# Mutating a nanobody against Pyricularia deuterolysin

The target is deuterolysin from Pyricularia.

Target sequence: MLFLFILGYLYTPATSAFINTGTFLQPINNYKEFSNDIHGALNKRAYIQKGSQCSSSEASEIRGALESCAVLAQHAFHAVKSDEELFEFIFKTDSTDIQDLVEQNFKKLYEECSRKEDEVYITCEDETGKCKENQGYKNVLGYARIAKEQIVICPNFFNQPESSSEITATNQDTTIMHELAHIILDLPEDFGYEWTGVHKLDSTKSIKNPDSYVIFAQCARYGSCY

Starting nanobody, numbered sequentially along the chain: QVQLVESGGGLVQAGGSLRLSCAVSGRIRRLNVLGWFRQAPGKEREFVAGIILFSDRTYVADSAKGRFTISRDNAKNSVYLQMDSLKPEDTALYYCAASTLLFGEDFRSPTEYVYWGQGTQVTVSS

Predicted starting complex, target first:
Amino acid sequence: MLFLFILGYLYTPATSAFINTGTFLQPINNYKEFSNDIHGALNKRAYIQKGSQCSSSEASEIRGALESCAVLAQHAFHAVKSDEELFEFIFKTDSTDIQDLVEQNFKKLYEECSRKEDEVYITCEDETGKCKENQGYKNVLGYARIAKEQIVICPNFFNQPESSSEITATNQDTTIMHELAHIILDLPEDFGYEWTGVHKLDSTKSIKNPDSYVIFAQCARYGSCY
Amino acid sequence: QVQLVESGGGLVQAGGSLRLSCAVSGRIRRLNVLGWFRQAPGKEREFVAGIILFSDRTYVADSAKGRFTISRDNAKNSVYLQMDSLKPEDTALYYCAASTLLFGEDFRSPTEYVYWGQGTQVTVSS
Repeated sequence: MLFLFILGYLYTPATSAFINTGTFLQPINNYKEFSNDIHGALNKRAYIQKGSQCSSSEASEIRGALESCAVLAQHAFHAVKSDEELFEFIFKTDSTDIQDLVEQNFKKLYEECSRKEDEVYITCEDETGKCKENQGYKNVLGYARIAKEQIVICPNFFNQPESSSEITATNQDTTIMHELAHIILDLPEDFGYEWTGVHKLDSTKSIKNPDSYVIFAQCARYGSCY
Repeated sequence: QVQLVESGGGLVQAGGSLRLSCAVSGRIRRLNVLGWFRQAPGKEREFVAGIILFSDRTYVADSAKGRFTISRDNAKNSVYLQMDSLKPEDTALYYCAASTLLFGEDFRSPTEYVYWGQGTQVTVSS
């Protein structure tokens, strides 16, 4: 089926139906589904879309990081309601409405990390040059181009471990989750980074902060947050 | 990233019924809240009804309670406003709106909504 979309800066005239939209969110009522999905995701393979400009070796590392990101999201999803002390510690609220929101947000992150949804394009090509922005001796690991629904993976990403039980470590999997949160959860700002930055936020900012999700997921997976 | 298209407006006699539809396209999975607002001539845009998609909780403005019902059809990616027992004071331009964020508990405020339809006119004659 072929349509032309005339809003030039928003869409190219490729073969397209109405936008492939999925379905509305619904209350979650099958919590065991994620265990089976994690195993299926590993067998199905994380993948990188065509034209990524990632080498074969780079693509392999990114696929591993995506799979580890999916595991983080699954642990976080279950912990939202099963570890209410951790939830309140990170998100600064015991509101069941906010628990429902954050639980859905981790489901969205899981679906993207496992490539059950592939809305975000992952590339190794740094068109903007942001990978070379150096704050002293450190380079950016990756960044989100929210309007393009794109994540750029920077060269220094490949110098990091895929995952780590060190809650404060920056890893390949946590970097991917952080950048996905900007796009998938529509979180354009970073209100705080790492443990100290996340801990200082109130509830309003915590639910809008990518690193608050990352830290919660690390704590949920490894159990040594505090 | 999200488009909203209202339909179903028109002219109806007092005591009658209309059903408004809001067809949603784009990144639907990112939407957390859908709502209906209305604006009468010379008045500010006001909340009519809303649904929190991840909890199925619905809210209806006091002026419309017992008369209006919000619902959704996931298969058609649509949200509906069933309006019964219509009154002349229900005459307004009705808008569908959506949000990808949760702004506290006050989804009744139009400033909490990011995406808006063009509106559909409802006119209730006496």

Nothing here is measured in a laboratory: both the structures and the effects of mutations are computed.

## Step 1: R30F/D56N

In silico, the affinity of R30F/D56N falls far below that of the starting design, which remains the reference. In that design, the binder's R30 (CDR1) forms salt bridges with target E119 and E149, while its D56 (CDR2) rests against target P27. The variant cannot be placed reliably. Putting an uncharged ring beside glutamates is a plausible cause, but the mutations are not separated here.

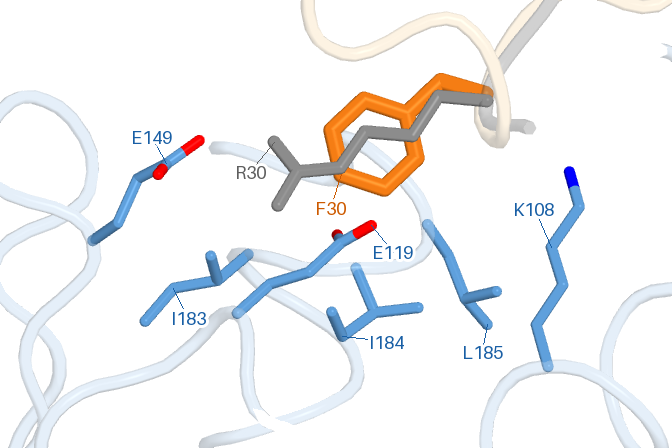
R30F, laid onto the earlier design's pose near target E119 and E149, with the old side chain gray, the new one orange and target residues blue. These views use one predicted model apiece and draw its polar contacts as dashes; a bond that most other predictions lack is treated as absent in the text.

## Step 2: L101N/F103S

L101N/F103S is predicted to enhance affinity and becomes the reference. Both positions lie in CDR3. The binder's L101 only grazes target D186, whereas the asparagine packs against target K208. Position 103 stays marginal, with serine brushing target I98, T204, I207 and K208. Binder Q1 also gains contacts with target I146 and E149. Smaller polar residues may suit this partly charged surface, though neither mutation can take the credit alone.

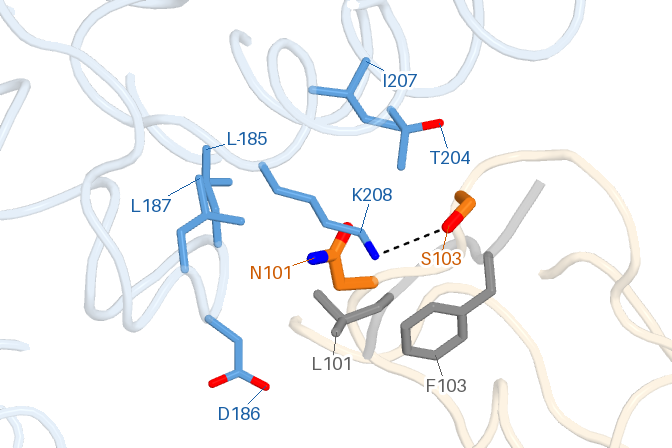
L101N and F103S with target D186, T204, I207 and K208.

## Step 3: F54I

F54I loosens the binder's predicted grip sharply and is discarded. In CDR2, F54 lies against target L25, D100, L101 and Q104, spanning a loop and a helix. Isoleucine keeps D100 and Q104 and reaches E103, but loses the leucines. The broad aromatic ring probably covers hydrophobic surface that a compact, branched side chain cannot, and new binder contacts with target D97 and L101 do not compensate.

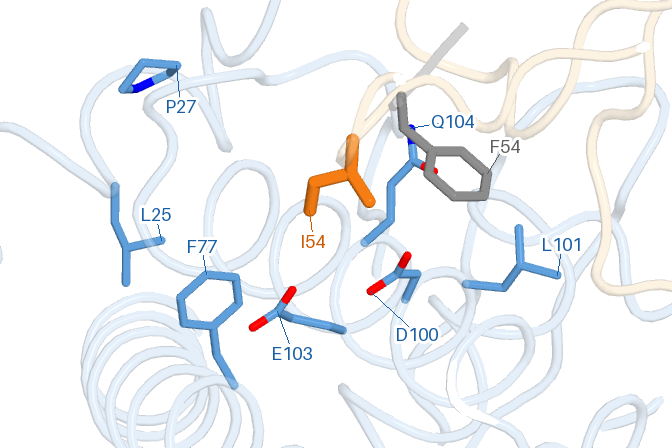
F54I with target L25, D100, L101 and Q104.

## Step 4: R29K/D56N

The computed affinity of R29K/D56N declines steeply relative to the reference. In CDR1, R29 pairs with target E111 and E117; lysine pairs with E117 and E119 instead. At binder position 56, asparagine retains only a faint touch on target P27. Arginine's broad guanidinium group may span the glutamates better than lysine's amine, but D56N, shared with step 1, could also be responsible.

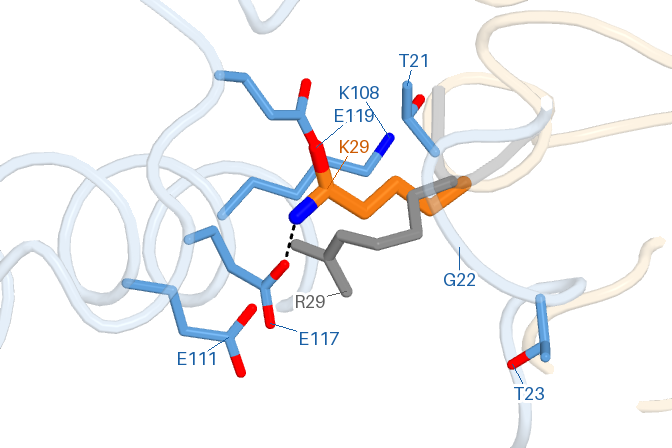
R29K with target E111, E117 and E119.

## Step 5: G26S/R57W

The prediction for G26S/R57W is strongly affinity-reducing. In the reference, G26 of CDR1 sits at the fringe of target N20 and T21, and R57 of CDR2 forms a salt bridge with target D97. No dependable pose emerges for the variant. Tryptophan cannot supply the charge pairing, and serine may restrict a backbone that glycine leaves flexible; either could matter.

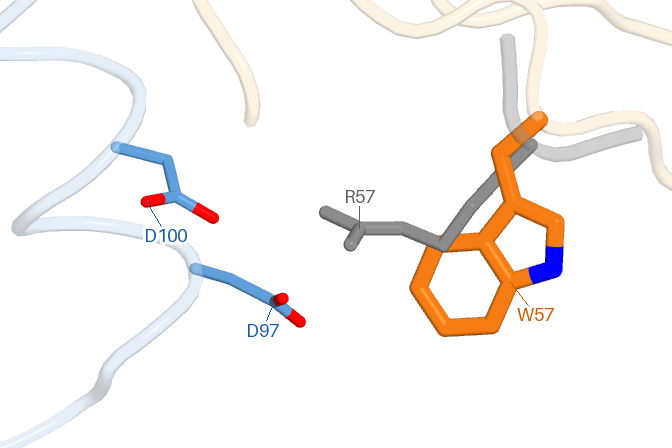
R57W with target D97 and D100.

## Step 6: L102W

With L102W, the modelled grip tightens, and the mutation is carried forward. Like the leucine before it, this CDR3 tryptophan makes only glancing contact with target L101 and I207. Elsewhere, the binder actually loses hydrogen bonds to target K108 and the backbone of I146. The contacts do not explain the gain.

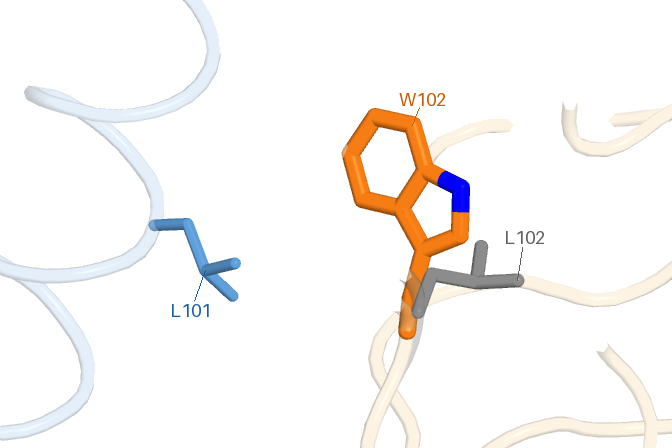
L102W beside target L101.

## Step 7: I28T/L53V

In silico, I28T/L53V binds far more weakly than the reference. The binder's I28 (CDR1) packs against target T21, T23 and F24, and its L53 (CDR2) also meets F24. Neither replacement holds a lasting contact, the pose shifts, and framework V24 loses its own contact with target F24. Shrinking both side chains probably undoes the hydrophobic enclosure around that ring.

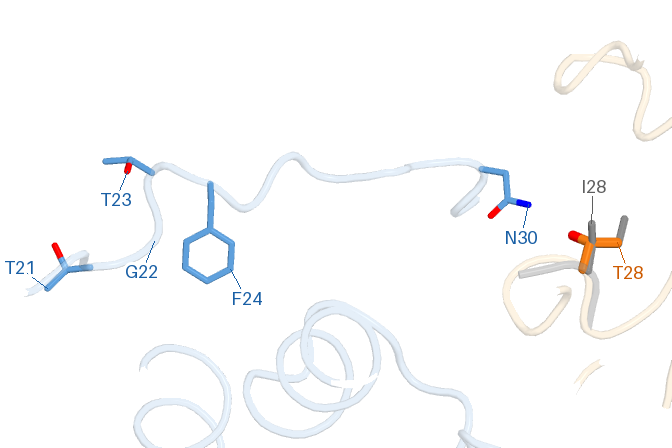
I28T with target T21, T23 and F24.

## Step 8: R57H/G104F

R57H/G104F is classed by the prediction as markedly affinity-reducing. Histidine, shorter and mostly neutral, is a poor substitute for binder R57 in its salt bridge with target D97. In CDR3, phenylalanine adds bulk where G104 just skirts target I98 and I207. The variant's position on the target is uncertain, so lost charge and crowding both remain possible explanations.

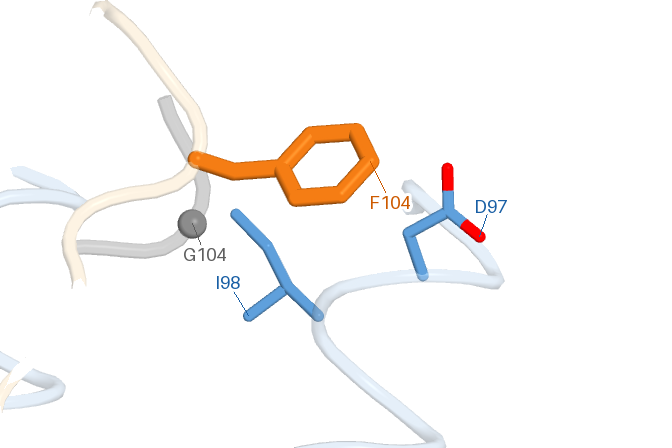
G104F with target D97 and I98.

## Step 9: L53N

The mutation L53N greatly weakens the predicted hold on the target. Leucine packs against target F24, whereas asparagine finds no stable partner. The neighboring binder residues F54 and D56 also lose contact with target L25 and P27, respectively. Because asparagine is close to leucine in size, this single change suggests that the position needs a nonpolar surface against the ring.

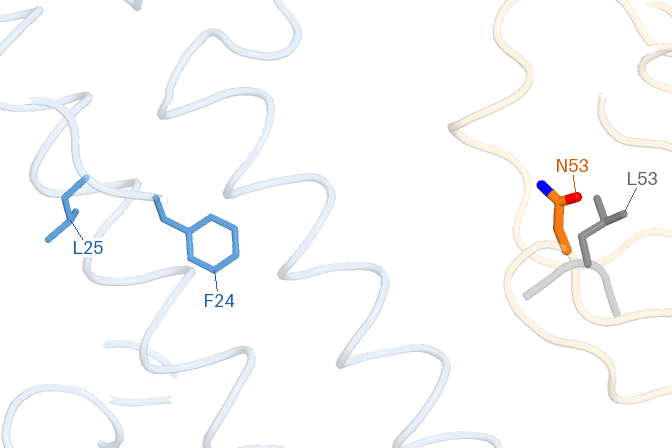
L53N with target F24 and L25.

## Step 10: L53N/T100R

Computed affinity for L53N/T100R drops far below the reference. Besides removing the leucine that meets target F24, the pair replaces T100 of CDR3, which packs against target D186 and hydrogen-bonds to it. Arginine could in principle pair with that aspartate, but no credible complex results. L53N is already damaging alone, so the arginine's own effect is unresolved.

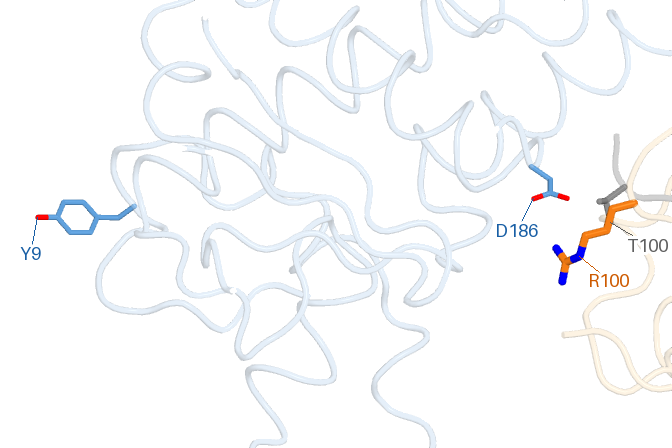
T100R with target Y9 and D186.

## Step 11: L31I/N32D

L31I/N32D has an affinity-enhancing effect in the model and becomes the reference. In CDR1, position 31 stays at the edge of target L25. Binder N32, by now only loosely touching target L25, L101 and K108, gives way to an aspartate that forms a salt bridge with K108. Binder L34 and L53 also gain packing against target F24 and L25, respectively. The new charge pair is an attractive explanation, although N32D is not tested alone.

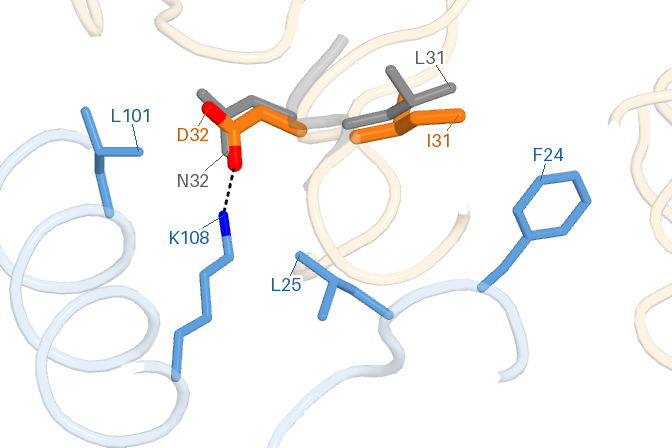
L31I and N32D with target F24, L25, L101 and K108.

## Step 12: R30Y

Once the binder carries R30Y, its predicted grip is much looser. Arginine forms salt bridges with target E119 and E149 and lies against I184. Tyrosine keeps the I184 contact, packs against K108 and E119, and hydrogen-bonds to E119, but makes no salt bridge. Neutral contacts apparently cannot replace positive charge here, a reading consistent with R30F in step 1.

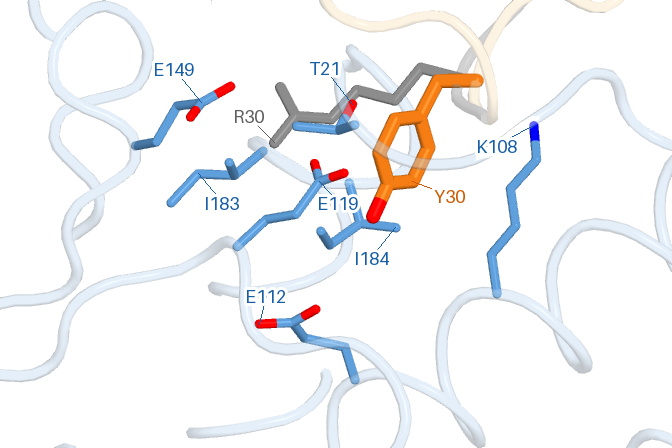
R30Y with target K108, E119, E149 and I184.

## Step 13: R29E/S103N

In silico, R29E/S103N loses a great deal of affinity against the reference. The binder's salt bridges from R29 to target E111 and E117 disappear, and the new glutamate lies close to target E119, a like charge. At binder position 103, asparagine is as peripheral as serine, grazing target I207 and K208. The charge reversal is the likelier cause, though it is not isolated.

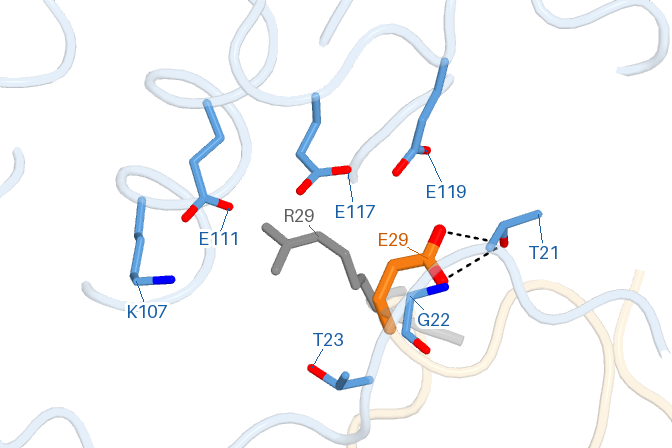
R29E with target E111, E117 and E119.

## Step 14: R29S/S103F

The computed effect of R29S/S103F is a large reduction in affinity. Serine has neither the reach nor the charge with which binder R29 engages target E111 and E117. Position 103, lightly touching the target around I207 and K208, reverts to phenylalanine, undoing part of step 2. The variant settles into no trustworthy pose, and both changes may contribute.

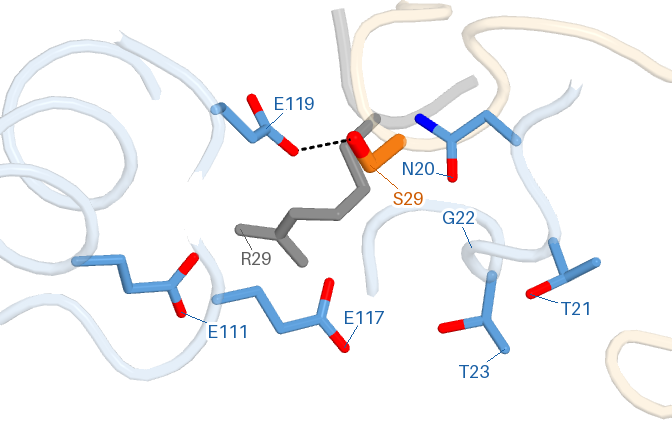
R29S with target E111, E117 and E119.

## Step 15: L34F/T100I

Introducing L34F/T100I slackens the modelled grip considerably. In CDR1, phenylalanine packs against target F24 just as L34 does. In CDR3, isoleucine lacks threonine's hydroxyl and loses both the hydrogen bond and the packing with target D186. That loss may explain the result, but the larger ring at position 34 could also disturb its neighbors: binder L53 no longer packs against target L25.

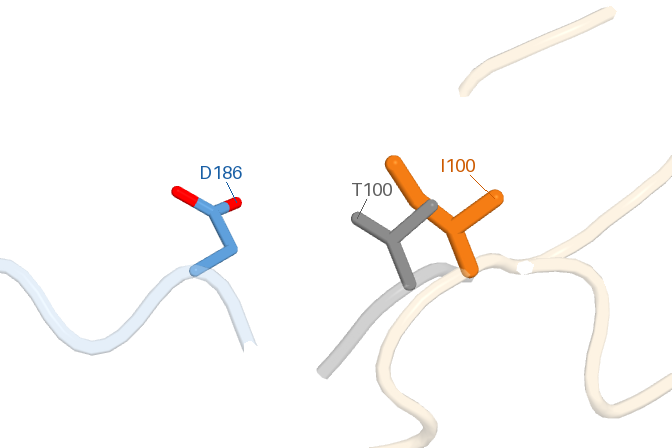
T100I beside target D186.

## Step 16: I28T

The predicted affinity of I28T declines relative to the reference, which is retained. Isoleucine packs against target N20, T23 and F24. Threonine keeps F24 and hydrogen-bonds to the backbone of T23, but binder L53 and F54 both lose target L25. A polar bond seems not to repay the lost packing. The decline is milder than in step 7, hinting that L53V adds harm there, although the references differ.

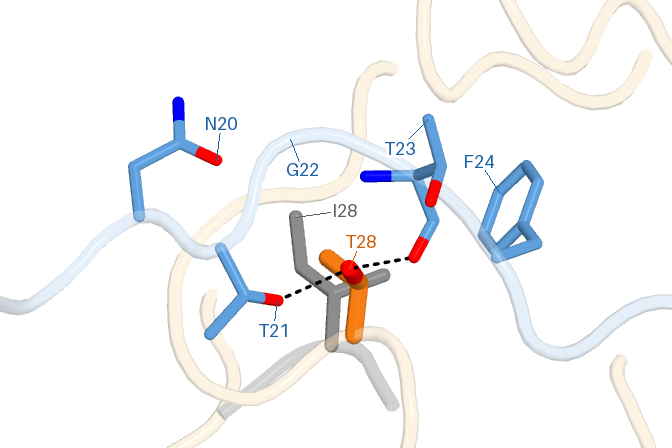
I28T with target N20, T23 and F24.

## The resulting design and what the target wants

The best design is the reference from step 11, carrying L31I/N32D/L101N/L102W/F103S. Its interface is modelled with confidence, and it is predicted to bind far better than the starting nanobody.

Final sequence: QVQLVESGGGLVQAGGSLRLSCAVSGRIRRIDVLGWFRQAPGKEREFVAGIILFSDRTYVADSAKGRFTISRDNAKNSVYLQMDSLKPEDTALYYCAASTNWSGEDFRSPTEYVYWGQGTQVTVSS

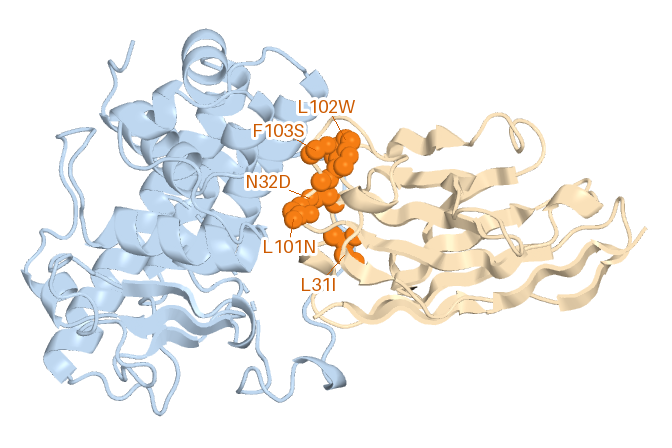
The whole final complex, with the target pale blue, the binder pale orange and side chains that differ from the start as orange spheres.

The predictions favor a hydrophobic enclosure for target F24 and L25, built from binder I28, L34 and L53 with framework V24 and V79. Beside it, they favor an aromatic ring at binder position 54, reaching from the target's L25 to its helix at L101.

Around this core, they favor matched charges: binder R29 and R30 facing target E111, E117, E119 and E149, binder R57 facing target D97 and D100, and binder D32 facing target K108. Of these, only R30 is tested by a single mutation.

In CDR3, the favored arrangement has T100 and N101 hydrogen-bonding to target D186, followed by W102 and a small polar S103. The tryptophan's benefit is isolated but unexplained, while evidence for the others comes from paired mutations.

The predictions argue against polar residues at binder positions 28 and 53, isoleucine in place of F54, and neutral aromatic replacements for R30. Less directly, they discourage replacing R29, D56, R57 or T100.